User: The target is a type II toxin-antitoxin system RelE family toxin from Dolichospermum.

Target sequence: MNEGKQYKLKIKKSARKELLKLQPKFFKQVMSKIITLLDNPQPQDYKSLKGCPDLYRVDQGEFRIIYTIQEEEIEIFRVGKRNDDEVYENL

Starting nanobody, numbered sequentially along the chain: QVQLQESGGGLEQPGGSLRLSCATSGVDFDDSLIGWYRQAPGKQRELVATFLPSGRKKYADFVEGRFTISRDNAKNTVYLQMNGLRPEDTAVYYCHAARFLLSTGGTYDYWGQGTQVTVSS

A model of the two together, with the target as the first chain:
Amino acid sequence: MNEGKQYKLKIKKSARKELLKLQPKFFKQVMSKIITLLDNPQPQDYKSLKGCPDLYRVDQGEFRIIYTIQEEEIEIFRVGKRNDDEVYENL
Amino acid sequence: QVQLQESGGGLEQPGGSLRLSCATSGVDFDDSLIGWYRQAPGKQRELVATFLPSGRKKYADFVEGRFTISRDNAKNTVYLQMNGLRPEDTAVYYCHAARFLLSTGGTYDYWGQGTQVTVSS
Repeated sequence: MNEGKQYKLKIKKSARKELLKLQPKFFKQVMSKIITLLDNPQPQDYKSLKGCPDLYRVDQGEFRIIYTIQEEEIEIFRVGKRNDDEVYENL
Repeated sequence: QVQLQESGGGLEQPGGSLRLSCATSGVDFDDSLIGWYRQAPGKQRELVATFLPSGRKKYADFVEGRFTISRDNAKNTVYLQMNGLRPEDTAVYYCHAARFLLSTGGTYDYWGQGTQVTVSS
């Protein structure tokens, strides 16, 4: 976490809806990954988003989590399977 | 469909001010990056200022407190107030929006046509 910072967690309303659609097994796995971001916002598997300052992604199994790090807050913007919405949005 | 239309550019003297506007449609300010880039002749396009989807603002270092990004959600409009203009601020200023992509882990970017800002030397 911790260059002396305490991170707060925010989950955007649309991301909360995406999380609540997950089957319980996947919800547990994905939420566990999100919680570890509070201890380490840039884990070894993170990637920066191209063209988007301070936006990041991490994966948990088939699921991708898109988030930002803002000073002392982590905010989750998207959660979903890597190919669910992206094919439709790229068309 | 996303549409971005800039206005407010023009010619100004050093130390002067301009206010750029970007009328948007199809952009959800809560789910997108929305902000401003610029491109001077012979240079690469560079970030000036942006809203993160959370509403937080981010500025490039060269702004040095001279520019302020703001938005009017009811009018779907984002603004760039430019004060203390310098000749090196001469560039085409572009409105930019970006959506998050799950498949690539990146963004899909939308650009306006740009508005010219010229600061006399």

Model: All structures and effects on binding here are model predictions, with nothing measured in an assay.

User: In the binder's CDR3, L102 lies against the target's R64, I66, R78, G80 and R82, while G105 grazes L49, R57 and R64. Do L102I and G105S together hurt or help binding?

Model: They hurt, by prediction. The design cannot be placed reliably on the target, so neither swap can be singled out.

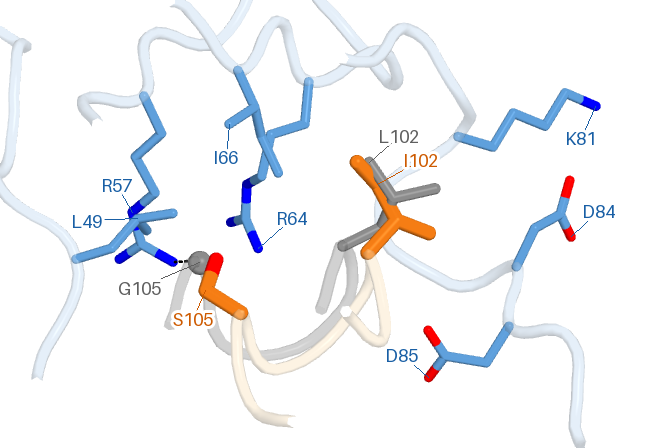
L102I and G105S near the target's L49, R64 and I66, with old side chains gray, new ones orange and target residues blue. Only one of the repeated predictions is pictured each time, with dashes for its possible hydrogen bonds; the discussion ignores those that don't recur across predictions.

User: What would you expect from G105N alone, at that lightly touching glycine?

Model: Expect roughly unchanged binding. N105 meets the target's L49 and hydrogen-bonds to its S48 backbone, but the binder's S103 loses a bond to the target's R64, perhaps offsetting the gain. The swap is not kept.

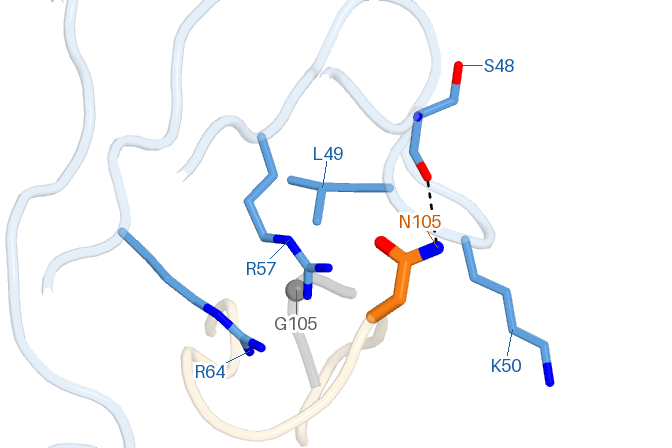
G105N beside the target's S48, L49 and K50.

User: The binder's T104 only brushes the target's R57 and R64. Which way does T104Q shift affinity?

Model: Neither way; predicted affinity holds. Glutamine makes the same faint contacts, so its extra length seems to add little. The starting design stays.

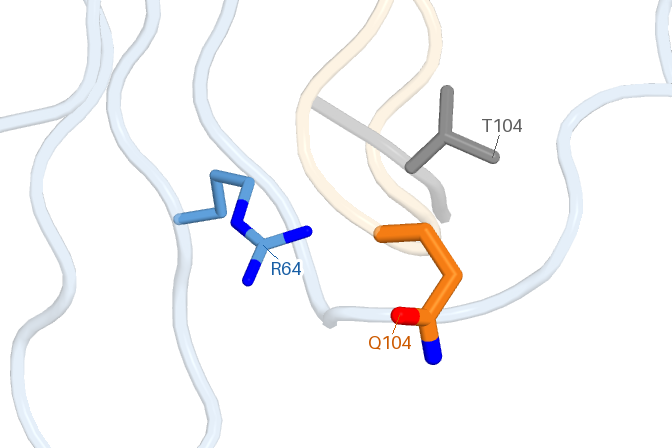
T104Q near the target's R64.

User: The binder's T50, in CDR2, has no lasting target contact, and its G106 skims the target's L49. After T50L and G106V, does it bind more or less avidly?

Model: Less avidly, the model suggests, and no dependable pose emerges. Added bulk might disturb the loops, but the contacts offer no explanation.

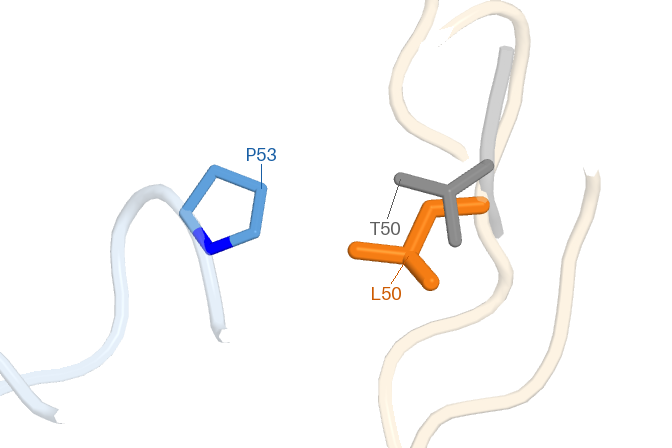
T50L near the target's P53.

User: In CDR1, the binder's L33 rests on the target's C52 and L55, while A98 in CDR3 makes no steady contact. Do L33M and A98T hurt or help?

Model: Neither, as predicted, though the binder's placement is uncertain and its contacts cannot be read. The pair is set aside.

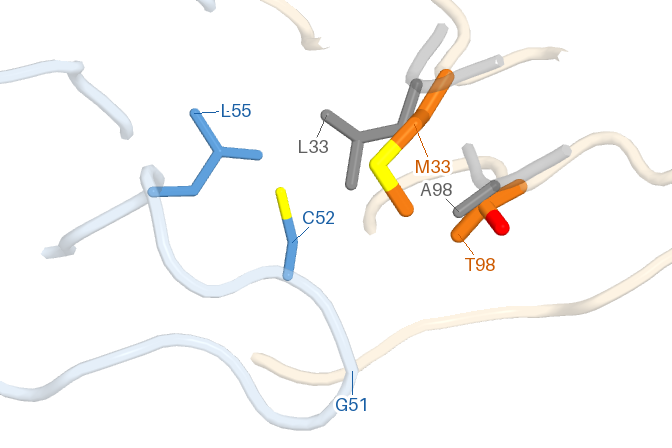
L33M and A98T near the target's G51, C52 and L55.

User: In CDR2, the binder's L52 leans on the target's Q70, and S54 grazes Q70, E75 and F77. What would you expect from L52R with S54Y?

Model: Expect weaker binding, likely. Two larger side chains may crowd this edge, but without a trustworthy pose that is a guess. The start remains the best design so far.

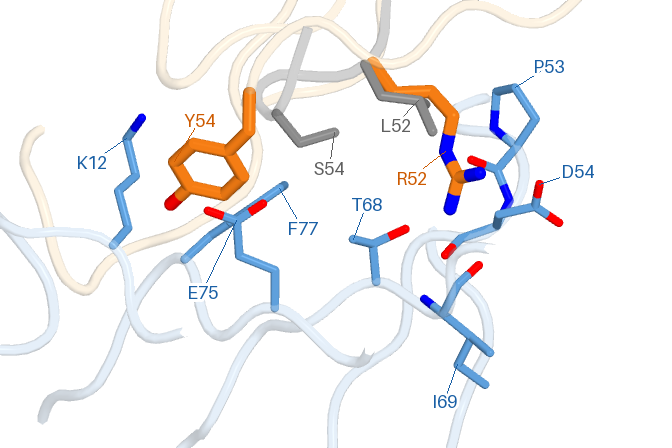
L52R and S54Y, overlaid on the earlier design's pose, near the target's D54, E75 and F77.

User: The binder's P53, also in CDR2, touches the target's F77. Which way does P53F shift affinity?

Model: Upward; predicted affinity rises. The pose shifts, and F53 spans the target's C52, L55 and F77, with a backbone hydrogen bond to D54. The binder's S54 also bonds to that aspartate. The ring probably covers this hydrophobic patch better than proline, and the swap is carried forward.

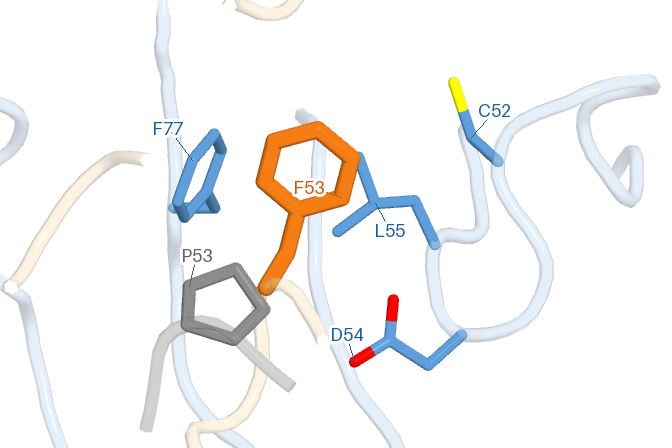
P53F among the target's C52, D54, L55 and F77.

User: The binder's L102 now nestles against the target's R64, I66, R78 and G80, its backbone bonding to R64 and D85. After L102E, is binding more or less avid?

Model: Far less avid, the model indicates, with no credible pose. The arginines might seem to invite an acid, but leucine probably uses their nonpolar stems and I66, where burying a charge is costly.

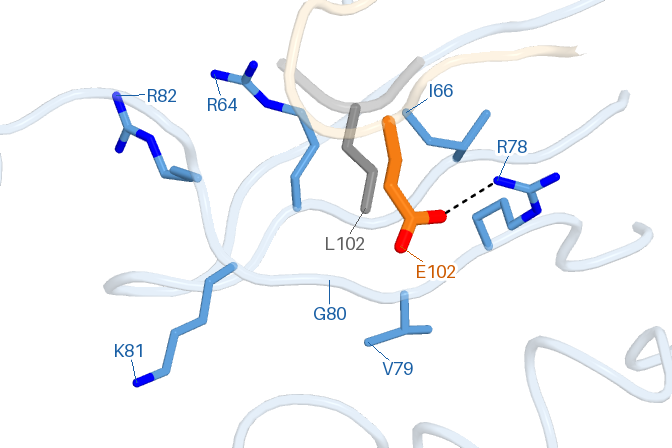
L102E among the target's R64, I66 and R78.

User: The binder's G26, in CDR1, makes no steady contact, and G105 skims the target's L49, K50 and C52. Do G26Y and G105Q hurt or help?

Model: They help, in the prediction, giving the best design so far. Y26 stays clear of the target, while Q105 lies against its L49, R57 and R64 and hydrogen-bonds to R57. Glutamine's reach is a plausible reason, though the swaps are not tested separately.

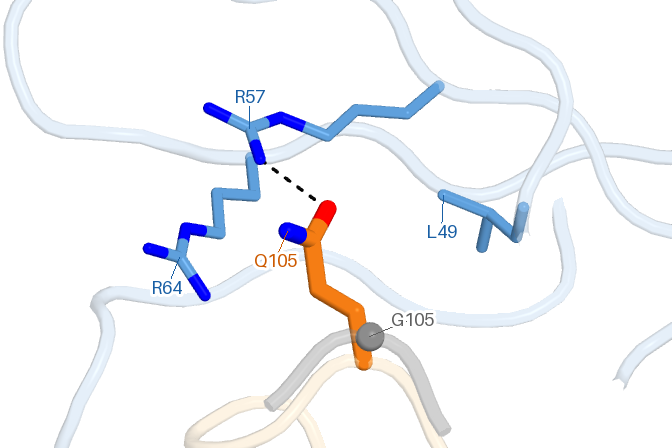
G105Q beside the target's L49, R57 and R64.

User: On this design, the binder's L102 keeps the same contacts around the target's I66. What would you expect from L102E here?

Model: Expect much weaker binding again, with no reliable placement. The two added swaps apparently make a charge no more welcome here, and leucine stays.

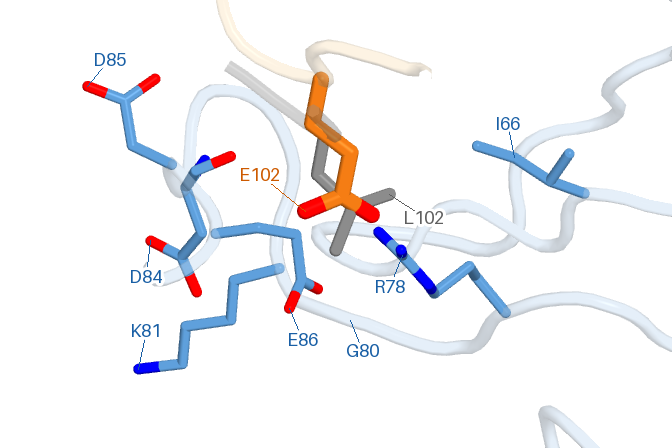
L102E near the target's I66, R78 and D85.

User: The binder's L33 no longer has a steady target contact. Which way does L33M alone shift affinity?

Model: Upward, by prediction, so it joins the best design so far. M33 has no steady contact either, leaving the gain unexplained. Its earlier neutral result came with A98T and a different background.

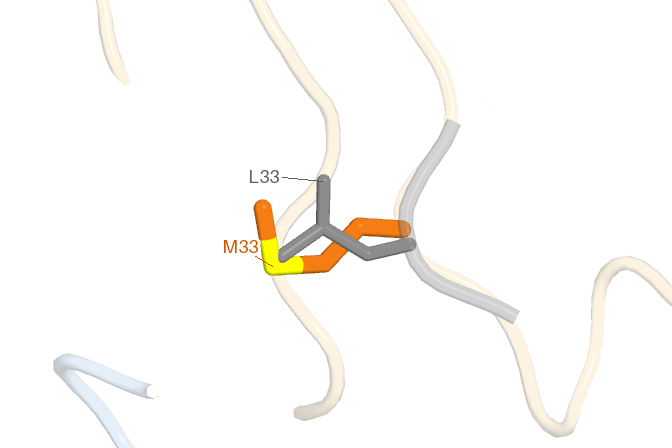
L33M, with no target residue close enough to draw.

User: In CDR1, the binder's D31 brushes the target's K12, S14 and F77, while L102 still sits by R64, I66, R78 and G80. After D31Q and L102F, is binding more or less avid?

Model: More avid, the model suggests, and both are kept. Q31 hydrogen-bonds to the target's S14 and R78 and rests against F77 and R78. F102 retains leucine's nonpolar contacts, adds V79, and shifts its backbone bonding to E86. Better polar reach, broader ring coverage or both could be responsible.

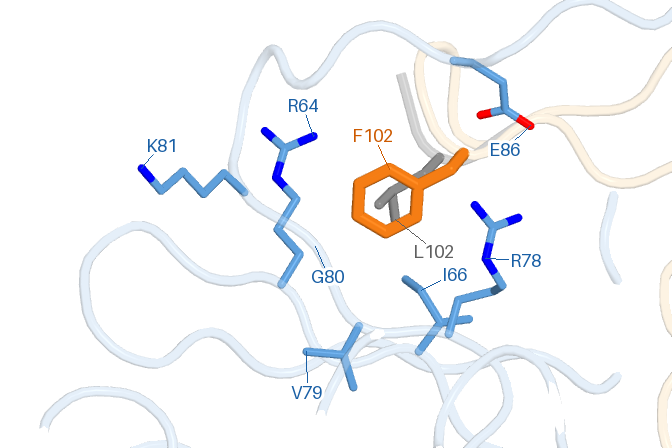
L102F among the target's R64, I66, R78 and V79.

User: With the binder's F102 covering that patch around the target's I66 and V79, does F102N hurt or help?

Model: It is predicted to hurt. N102 leaves the patch for the target's D85 and V87 backbone, and the binder's Q105 loses its bond to the target's R57. A small polar group seems a poor substitute for nonpolar bulk, so F102 stays.

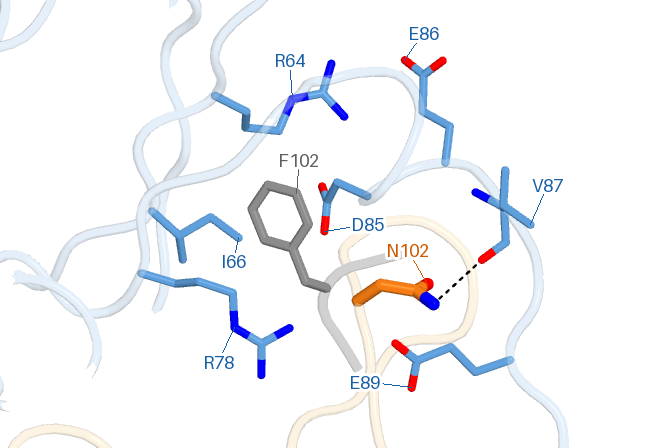
F102N near the target's I66, D85 and V87.

User: The binder's F53 and CDR3 residue F100 share the target's C52, L55 and F77, with F100 also reaching L49, I66 and R78. What would you expect from F53L with F100M?

Model: Expect much weaker binding, likely. L53 keeps those three partners but loses the backbone bond to the target's D54, and M100 gives up L49, I66 and F77. Flat rings probably fill this surface better, though the blame cannot be divided.

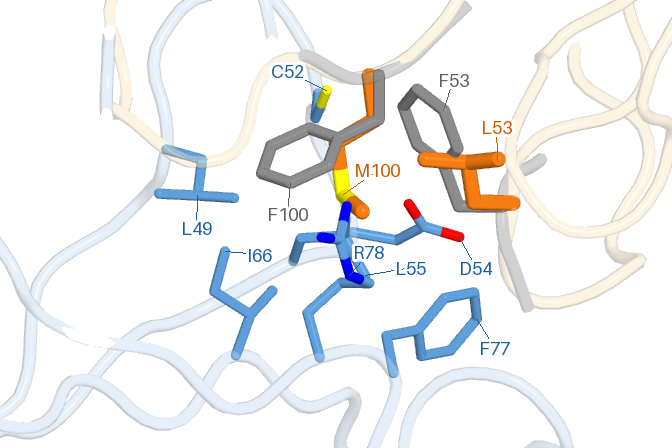
F53L and F100M near the target's C52, L55, I66 and F77.

User: The binder's L52 now rests against the target's D54. Which way does L52E shift affinity?

Model: Downward; predicted affinity drops. E52 puts a negative charge beside that aspartate, and the binder's Q31 and F100 lose contacts with the target's R78. Repulsion plausibly unsettles the interface, so L52 stays.

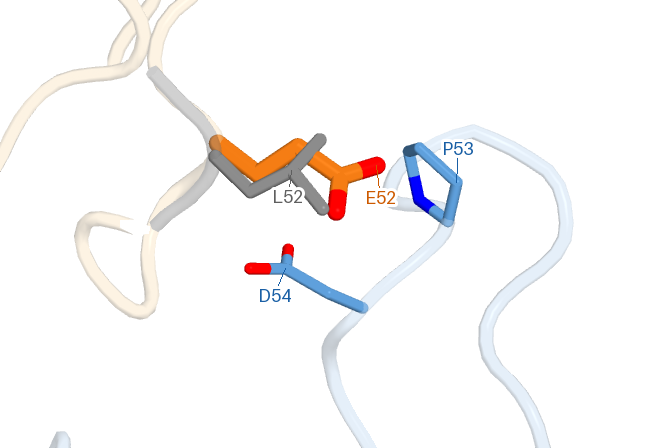
L52E beside the target's P53 and D54.

User: That same L52 adjoins the target's D54, while the binder's L101, in CDR3, grazes the target's E86. After L52F and L101F, is binding more or less avid?

Model: Far less avid, in the model. F52 adds the target's P53 and F101 meets D85 and Y88, but the binder's F100 slips off the target's C52 and F77. The new rings may gain peripheral contacts at the core's expense.

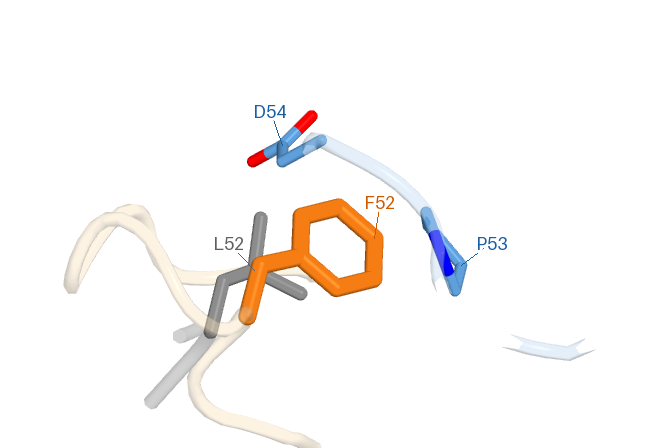
L52F beside the target's P53 and D54.

User: Do L52I and F53M hurt or help, given the binder's L52 against the target's D54 and its F53 across C52, L55 and F77?

Model: They hurt badly, by prediction. Both new side chains touch the same partners, but position 53 loses its backbone bond and the binder's F100 loses the target's C52, L55 and F77. CDR2's shape may help seat F100.

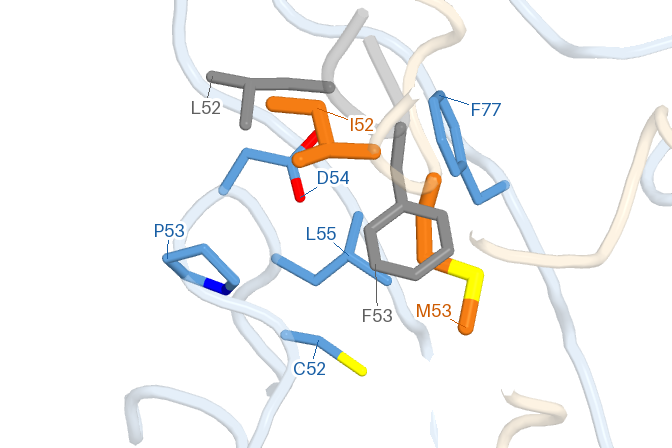
L52I and F53M near the target's C52, D54, L55 and F77.

User: The binder's Q31 hydrogen-bonds to the target's S14 and R78, and its Y108, in CDR3, touches the target's L91. What would you expect from Q31P with Y108I?

Model: Expect much weaker binding, probably. P31 retains only the target's F77, having no side-chain group for hydrogen bonding, and I108 has no lasting contact. Either loss could matter, and neither swap is kept.

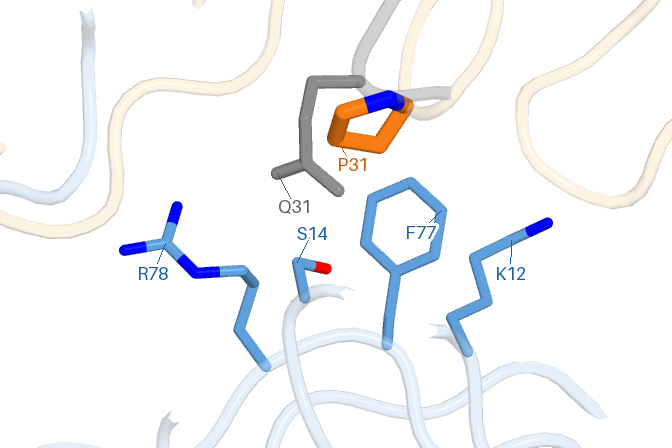
Q31P near the target's S14, F77 and R78.

User: The binder's F53 covers the target's C52, L55 and F77, and Y108 meets L91. Which way do F53R and Y108F shift affinity?

Model: Sharply downward, the model predicts, with no convincing pose. A charge on that hydrophobic patch is the likelier cause, since Y108F removes only a hydroxyl, but neither swap is isolated.

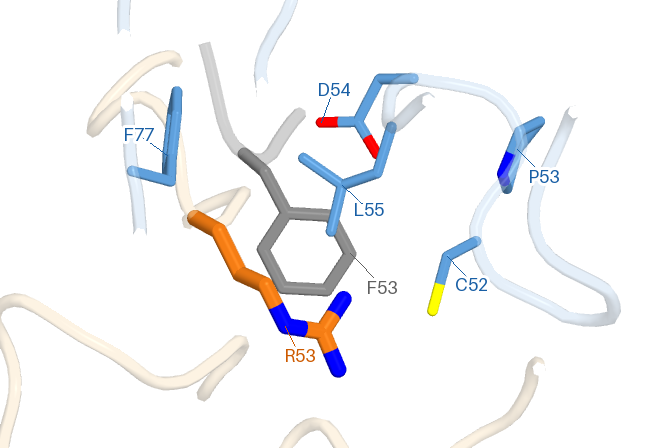
F53R near the target's C52, L55 and F77.

User: Which design is best overall?

Model: The one carrying G26Y, D31Q, L33M, P53F, L102F and G105Q. It has a confidently modelled interface and is predicted to bind far better than the start.

Final sequence: QVQLQESGGGLEQPGGSLRLSCATSYVDFDQSMIGWYRQAPGKQRELVATFLFSGRKKYADFVEGRFTISRDNAKNTVYLQMNGLRPEDTAVYYCHAARFLFSTQGTYDYWGQGTQVTVSS

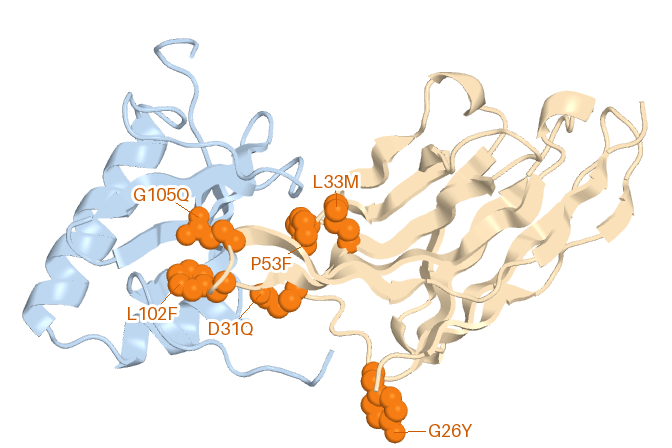
The final complex, with the target pale blue, the binder pale orange and side chains that differ from the start as orange spheres.

User: What does this target want from a binder?

Model: The predictions favor an aromatic core: the binder's F53 and F100 over the target's C52, L55 and F77, and F102 against I66, V79 and the stems of R64 and R78. Of these rings, only F53 is shown to improve on the starting residue by itself.

Around that core, they favor neutral hydrogen-bonding side chains on the binder: Q31 reaching the target's S14 and R78, S54 meeting D54, and Q105 reaching R57. They also favor keeping the binder's L52, Y108 and M33, although methionine's benefit is unexplained.

They disfavor an acid at binder position 52, beside the target's D54, and a charged or small polar residue at 102. On evidence from paired swaps only, they also argue against replacing the rings at 53 and 100, putting proline at 31, or adding bulk at 52 and 101.